# Mutating a nanobody against a bacterial imine deaminase

The target is a reactive intermediate/imine deaminase from Microbacteriaceae, or possibly one domain of it.

Target sequence: MTMKPLFTAEAPAPGGAYSQAMLAGDYIFTAGQVGLNPQTGETPADFREEVRQALANLRSVLAEGGADLNDVVRTMCLLTDIGNFAVFNEEYAAAFGEHRPARSTFGIALAGGFTVEIEAIAYTGGR

Starting nanobody, numbered sequentially rather than by an antibody scheme: QVQLVESGGGLVRPGGSLRLSCAASGSSFIINVMGWYRQAPGKQRELVARIDIDGRIDYADSVKGRFTISRDNAKNAVYLQMNSLKPEDTAVYYCNALSDAVGLLNYWGQGTQVTVSS

In silico complex, binder last:
């Protein structure tokens, strides 16, 4: 199995000792994506917009490995306030459409003032 | 607590050059990503250039070939050499640092004005 780190300027650059994603055979494993806009350097103040930005960053990292959201088989969704779940879920559902990856959603502390973080595993082997 | 201090801005004629400097203080670690964003009046802030600890560099299309970013890891400093300046480069330039030493942290300088005019 060949492993390759993925990098795109269309998602936040890694701030530490990690890759935006790892390609391993037919699988892509992404780092958690936060709502930082790589083009402006800013995070939206509105939670809904922060979720949209995190999903856009996830799309960008997946695209670097030749995948899109329809290839995602698992997500892990981290929220600092679980009371925001309904808004999060609306934006998540809109992004994935009729596709339903396996999902865990947690209430948990996040650094840096971010309120949402999303990581994913994608599979491209049946395409 | 990281603080970023920019310097080197000013007024310059079209075709001229400026060198921006930014140093981070209050950090006991080498910052992984440093860079420059700019904001012209009435415009959204935009990436100009960024450089990571391994030397990977990304430039905005509008500055490629004219601007050069570099860094000094020992000083946690980042530099932007701006050549062939145009009036369209007029903006406040902000130093930015991204570090994940204790979770992802995004730091901003106060900004330095660059004005390119006759």

Every structure and outcome here is a computational prediction, and none has been confirmed by experiment.

1. Problem: The nanobody's Gly103, in CDR3, only grazes the target's Ala111. True or false: the G103K mutant is predicted to outperform the parent sequence. Solution: False, it underperforms, and Gly103 stays. The mutant has no reliable modelled pose, so the lysine's contacts are unknown. The loop may need glycine's flexibility here, or may lack room for a long, charged side chain.

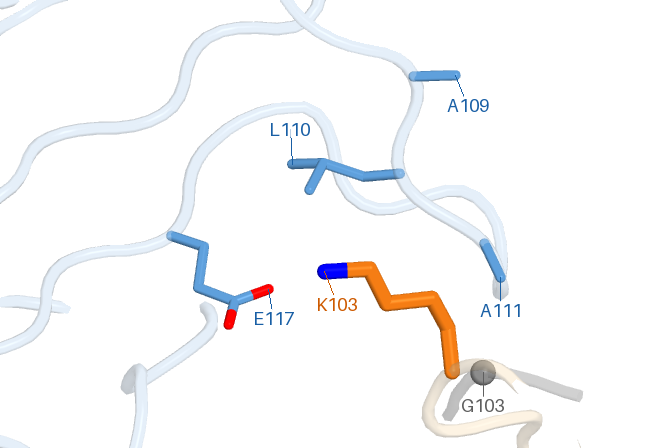
Close-up of G103K near the target's Ala109, Leu110, Ala111 and Glu117, with the old side chain in gray, the new one in orange and target residues in blue. Throughout, dashed lines are the polar contacts of just the one model drawn; the description keeps to bonds found in a majority of the models.

2. Problem: Leu98 in CDR3 rests against the target's Leu36. What would you expect from L98V? Solution: Expect much weaker binding, probably. No dependable complex emerges, and the mutation is dropped. Valine is also hydrophobic, but it is shorter and branches closer to the backbone, so it may fail to fill the space that leucine occupies.

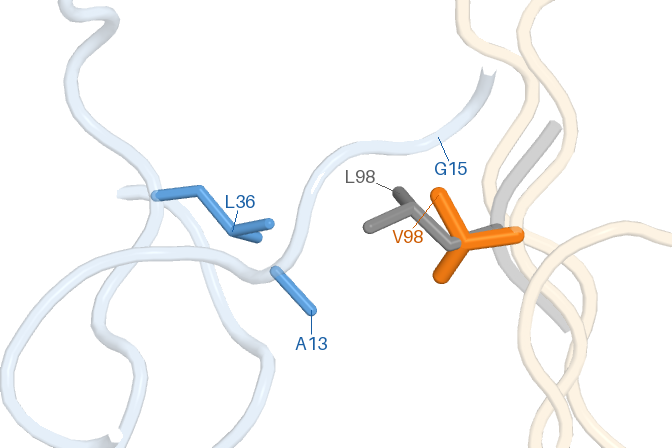
L98V, shown with the target's Ala13, Gly15 and Leu36.

3. Problem: Arg56 in CDR2 lies against the target's Phe7. Which direction does predicted affinity move with R56W? Solution: Sharply downward, and the mutant cannot be placed with confidence. Arginine can lay its flat, positively charged end over an aromatic ring in a cation–π interaction. If it does so here, a bulky, neutral tryptophan may be a poor substitute.

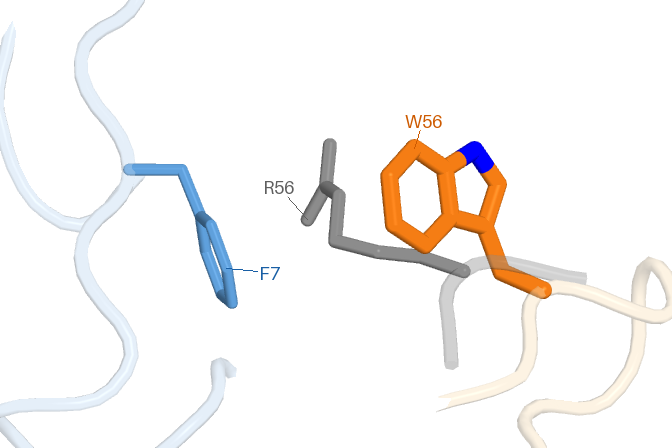
R56W beside the target's Phe7.

4. Problem: Asn32 in CDR1 hydrogen-bonds to the backbone of the target's Pro14 and touches Gly15 and Gly16. Asp100 in CDR3 shares a backbone hydrogen bond with the target's Gly15 and sits against that residue and Tyr18. Is predicted binding preserved, improved or reduced following N32Q and D100H? Solution: Greatly reduced, with no trustworthy pose. Larger side chains may crowd this glycine-rich target loop, although neither mutation can be blamed individually.

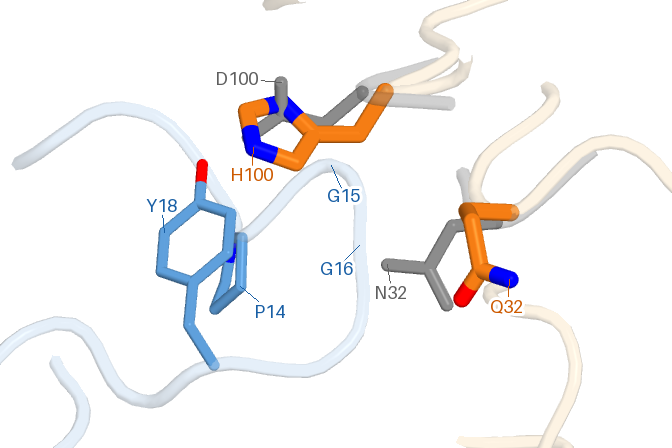
N32Q and D100H with the target's Pro14, Gly15, Gly16 and Tyr18.

5. Problem: R56K replaces the nanobody arginine that contacts the target's Phe7 with another positive residue. True or false: this mutant is predicted to bind better than the parent sequence. Solution: False, it does worse, and its placement is uncertain. Charge alone appears insufficient, perhaps because lysine lacks the flat guanidinium group that lets arginine stack on a ring.

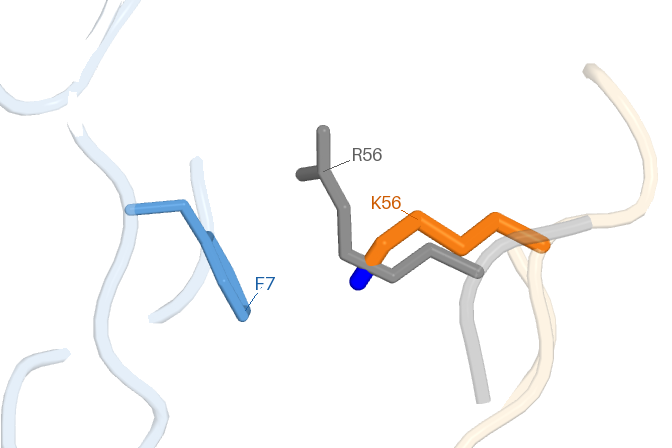
R56K beside the target's Phe7.

6. Problem: Ser99 in CDR3 makes only glancing contact with the target's Gly15. What would you expect if S99A were applied? Solution: Expect stronger binding, probably, and S99A joins the parent sequence. Ala99 still just brushes Gly15, but contacts shift around it. The nanobody's Asp100 gains the target's Gly16 and loses Tyr18, its Leu105 settles against the target's Ala111, and its Arg50 loses a hydrogen bond to the backbone of the target's Ala9. Removing the hydroxyl may help indirectly, by changing how CDR3 sits.

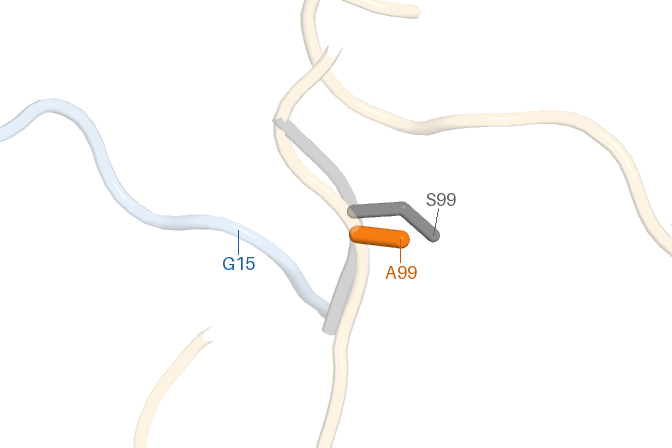
S99A next to the target's Gly15.

7. Problem: The nanobody's Arg56 contacts the target's Phe7, while Val102 in CDR3 leans on the target's Leu110 and shares a backbone hydrogen bond with Ala111. Which way does predicted affinity move with R56F and V102I? Solution: Far downward, leaving no credible pose. The earlier mutants at position 56 make the loss of arginine a likely cause, but the larger isoleucine could also contribute.

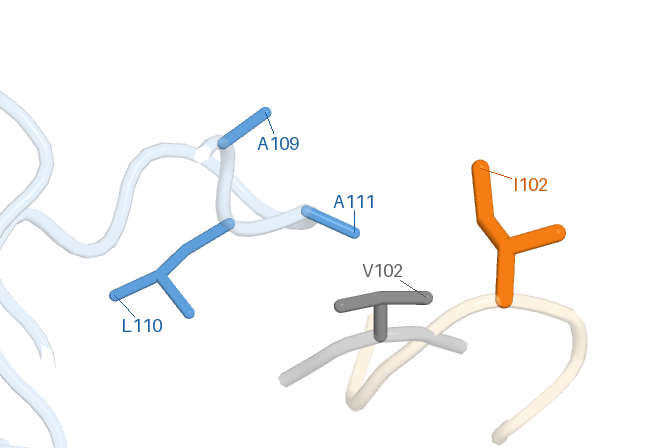
V102I with the target's Ala109, Leu110 and Ala111.

8. Problem: The nanobody's Asp100 now touches the target's Gly16 and retains its backbone hydrogen bond with Gly15. Is modelled binding preserved, improved or reduced following D100E? Solution: Reduced, so the parent sequence is unchanged. Glu100 keeps those interactions and also reaches the target's Tyr18. The contacts do not explain the decline, and they show that an added contact need not mean a better design.

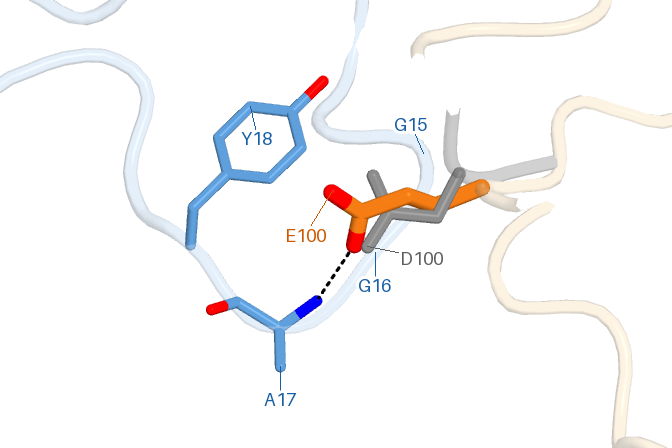
D100E with the target's Gly15, Gly16, Ala17 and Tyr18.

9. Problem: Ile30 in CDR1 has no consistent contact with the target. True or false: I30R is predicted to beat the parent sequence. Solution: False, it falls short. Arg30 skims the target's Ala17. Elsewhere, the nanobody's Arg50 and Asp100 gain hydrogen bonds to the target backbone at Ala9 and Ala17, respectively, and its Val102 presses against the target's Ala111. These gains leave the poorer result unexplained.

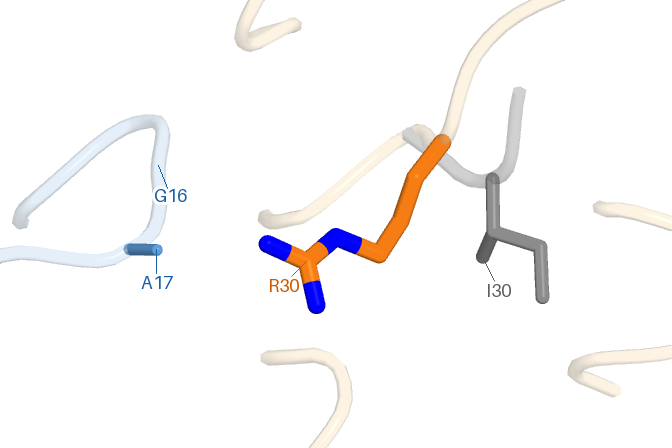
I30R near the target's Gly16 and Ala17.

10. Problem: In CDR3, Leu98 now lightly touches the target's Ala13, Gly15 and Leu36, and Leu104 nestles against the target's Val34 and Phe114. What would you expect from L98I together with L104I? Solution: Expect much weaker binding, likely, with no reliable pose. Isoleucine matches leucine in size and is similarly hydrophobic, so shape is the probable issue. Branching near the backbone would also fit the L98V result, though this pair does not separate the two positions.

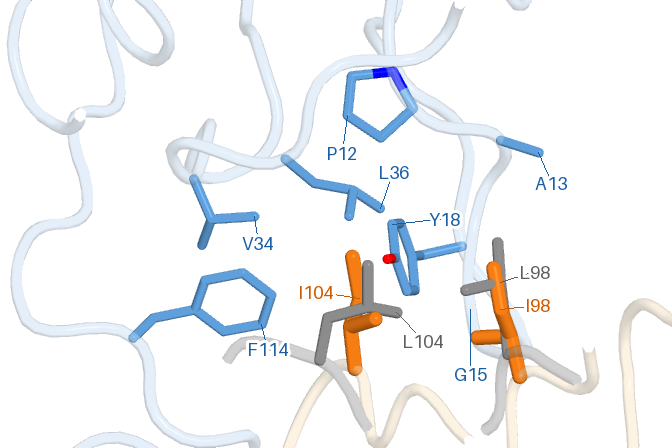
L98I and L104I among target residues including Ala13, Val34, Leu36 and Phe114.

11. Problem: The nanobody's Arg56 meets the target's Phe7, and its Leu104 meets the target's Val34 and Phe114. Where does predicted affinity go with R56L and L104F? Solution: Steeply downward, and the new contacts cannot be assigned. Leucine gives up arginine's charge and flat face, while phenylalanine may be too bulky for position 104. Either or both could be responsible.

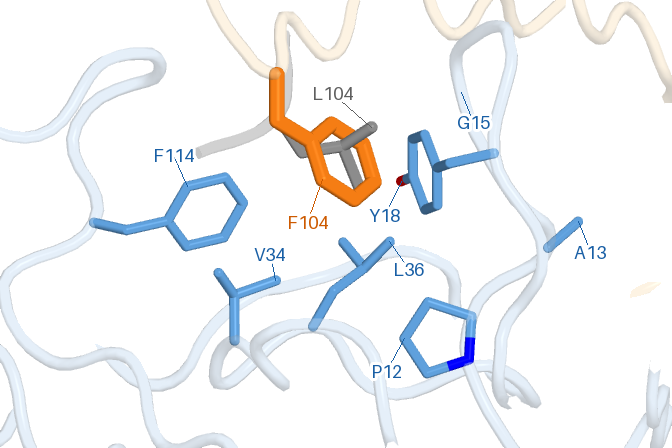
L104F with target residues including Tyr18, Val34, Leu36 and Phe114.

12. Problem: The nanobody's Asp100 has a backbone hydrogen bond with the target's Gly15 and touches Gly16. Its Val102 has one with the target's Ala111 and touches Leu110. Is predicted binding preserved, improved or reduced following D100E and V102G? Solution: Improved, and both mutations enter the parent sequence. Glu100 keeps the aspartate's contacts and adds the target's Tyr18, while Gly102 merely grazes Ala111. Because D100E alone does worse, V102G makes the difference in this pairing, perhaps by letting the loop flex to accommodate glutamate. Its effect without D100E is unknown.

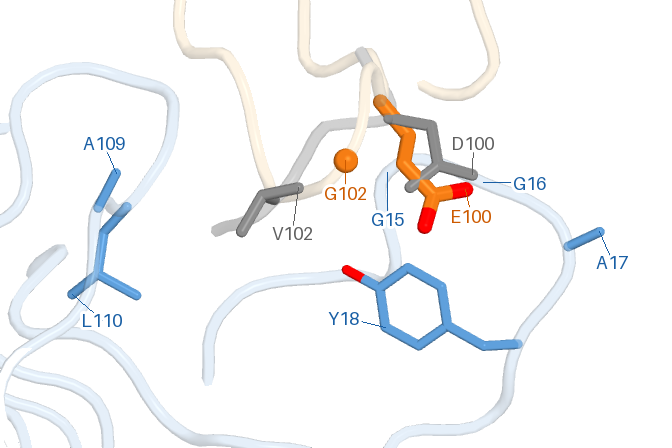
D100E and V102G with the target's Gly15 through Tyr18, Ala109 and Leu110.

13. Problem: The nanobody's Asn32 hydrogen-bonds to the target backbone at Pro14 and lies along Gly15 and Gly16, while its Leu104 rests on the target's Phe114. True or false: N32L with L104D is predicted to outperform the parent sequence. Solution: False, it does far worse and has no convincing pose. Leucine's side chain cannot make asparagine's hydrogen bond, and aspartate brings a charge to a largely hydrophobic patch. Both are plausible costs, and their shares are unknown.

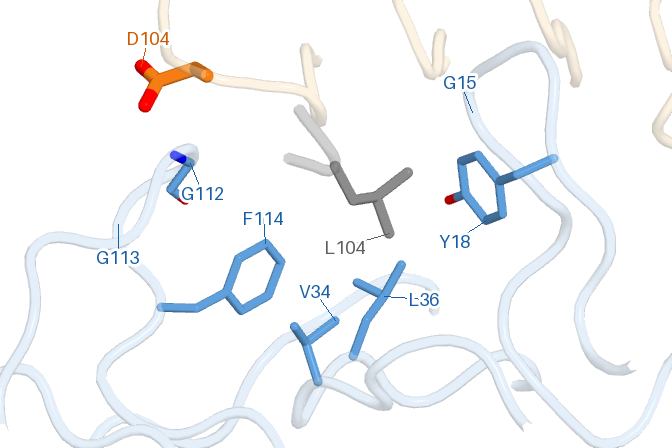
L104D laid onto the parent sequence's pose, with target residues including Tyr18, Val34, Leu36 and Phe114.

14. Problem: The main partner of the nanobody's Leu104 is the target's Phe114. What would you expect from L104Y? Solution: Expect weaker binding, likely, so leucine stays. Tyr104 contacts the target's Gly15, Val34 and Phe114 and hydrogen-bonds to the backbone of Ala13. However, the nanobody's framework Tyr37 loses its hydrogen bond to the backbone of the target's Pro38. Fitting the larger ring may disturb the interface elsewhere.

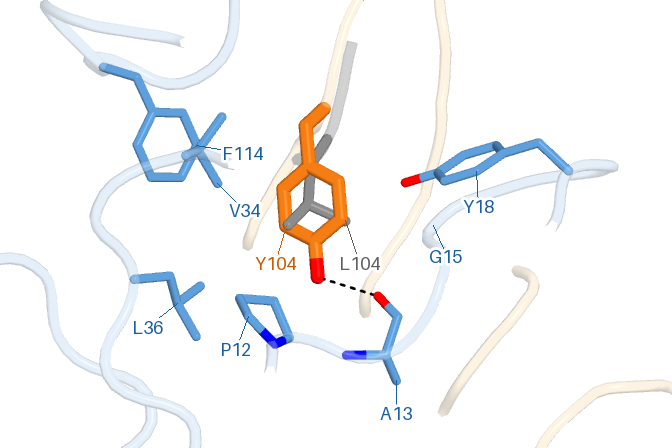
L104Y with target residues including Ala13, Gly15, Val34 and Phe114.

15. Problem: Arg50 in CDR2 now only brushes the target's Ala9, Ala13 and Pro38, and Asn106 in CDR3 hydrogen-bonds to the backbone of the target's Gly41. Which direction does predicted affinity move with R50Q and N106Q? Solution: Upward, and both are carried forward. Gln50 lightly touches the target's Phe7 and Ala13, while Gln106 keeps the Gly41 bond and reaches the target's Leu36. The nanobody's Asp58 gains contact with Phe7, and its Arg45 trades a salt bridge with the target's Glu42 for a hydrogen bond to the target backbone at Thr40. Extra reach at 106 may help, as may removing an underused charge at 50, but neither is tested alone.

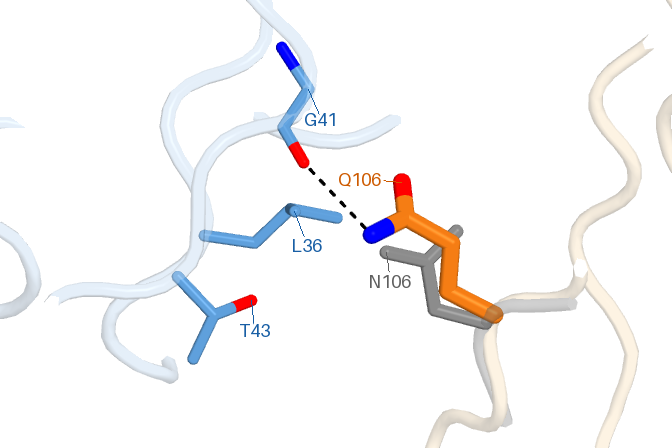
N106Q with the target's Leu36, Gly41 and Thr43.

16. Problem: The nanobody's Ala99 grazes the target's Gly15, and its Leu104 now makes light contacts across a target patch that includes Tyr18, Val34, Leu36 and Phe114. Is predicted binding preserved, improved or reduced following A99I and L104S? Solution: Greatly reduced, with no dependable pose, and the pair is dropped. Isoleucine may crowd position 99, serine may leave the hydrophobic patch uncovered, or both.

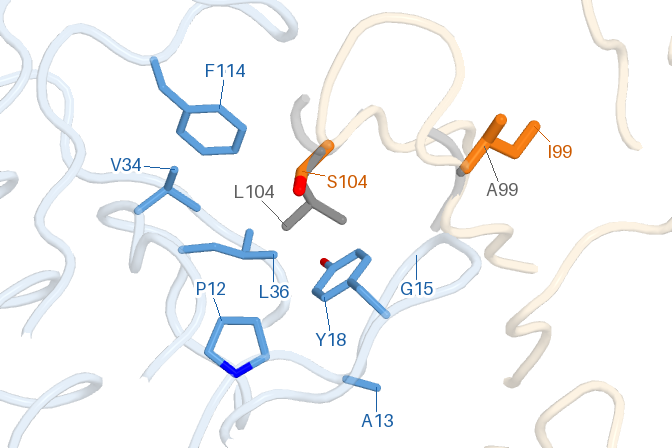
A99I and L104S with target residues including Gly15, Val34, Leu36 and Phe114.

The best design carries R50Q, S99A, D100E, V102G and N106Q. It is predicted to bind far better than the starting nanobody, with moderate confidence in its modelled interface.

Final sequence: QVQLVESGGGLVRPGGSLRLSCAASGSSFIINVMGWYRQAPGKQRELVAQIDIDGRIDYADSVKGRFTISRDNAKNAVYLQMNSLKPEDTAVYYCNALAEAGGLLQYWGQGTQVTVSS

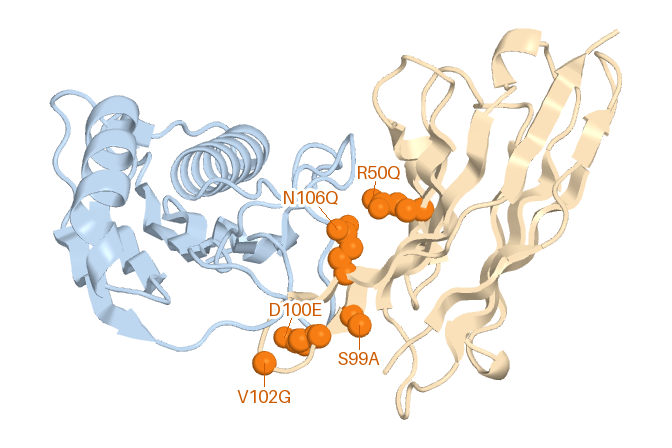
The final complex, with the target in pale blue, the nanobody in pale orange and the side chains that differ from the start as orange spheres.

The predictions favor a binder that hydrogen-bonds to the backbone of the target's loops and covers the hydrophobic side chains nearby. Along the target's Ala13 to Tyr18 stretch, the nanobody's Asn32 side chain and Glu100 backbone supply hydrogen bonds, while its hydrophobic Val33 and Leu98 cover Ala13. Along the target's Pro38 to Gly41, the bonds come from the nanobody's polar Tyr37, Arg45 and Gln106 side chains and its Leu47 backbone, with Gln44 and Trp108 packed alongside. The nanobody's Arg56 and Asp58 meet the target's Phe7, and its Leu105 meets the target's Ala111.

Among the nanobody residues tried, the predictions favor arginine at 56, leucine at 98 and 104, a small alanine at 99 and glycine at 103. They also favor Glu100 paired with Gly102, and glutamines at 50 and 106 together. They argue against replacing Arg56 even with lysine, shortening Leu98, enlarging Leu104 to tyrosine, or adding long, positive side chains at 30 or 103. Changes to Asn32 and small polar or charged residues at 104 also look risky, although that evidence comes only from double mutants.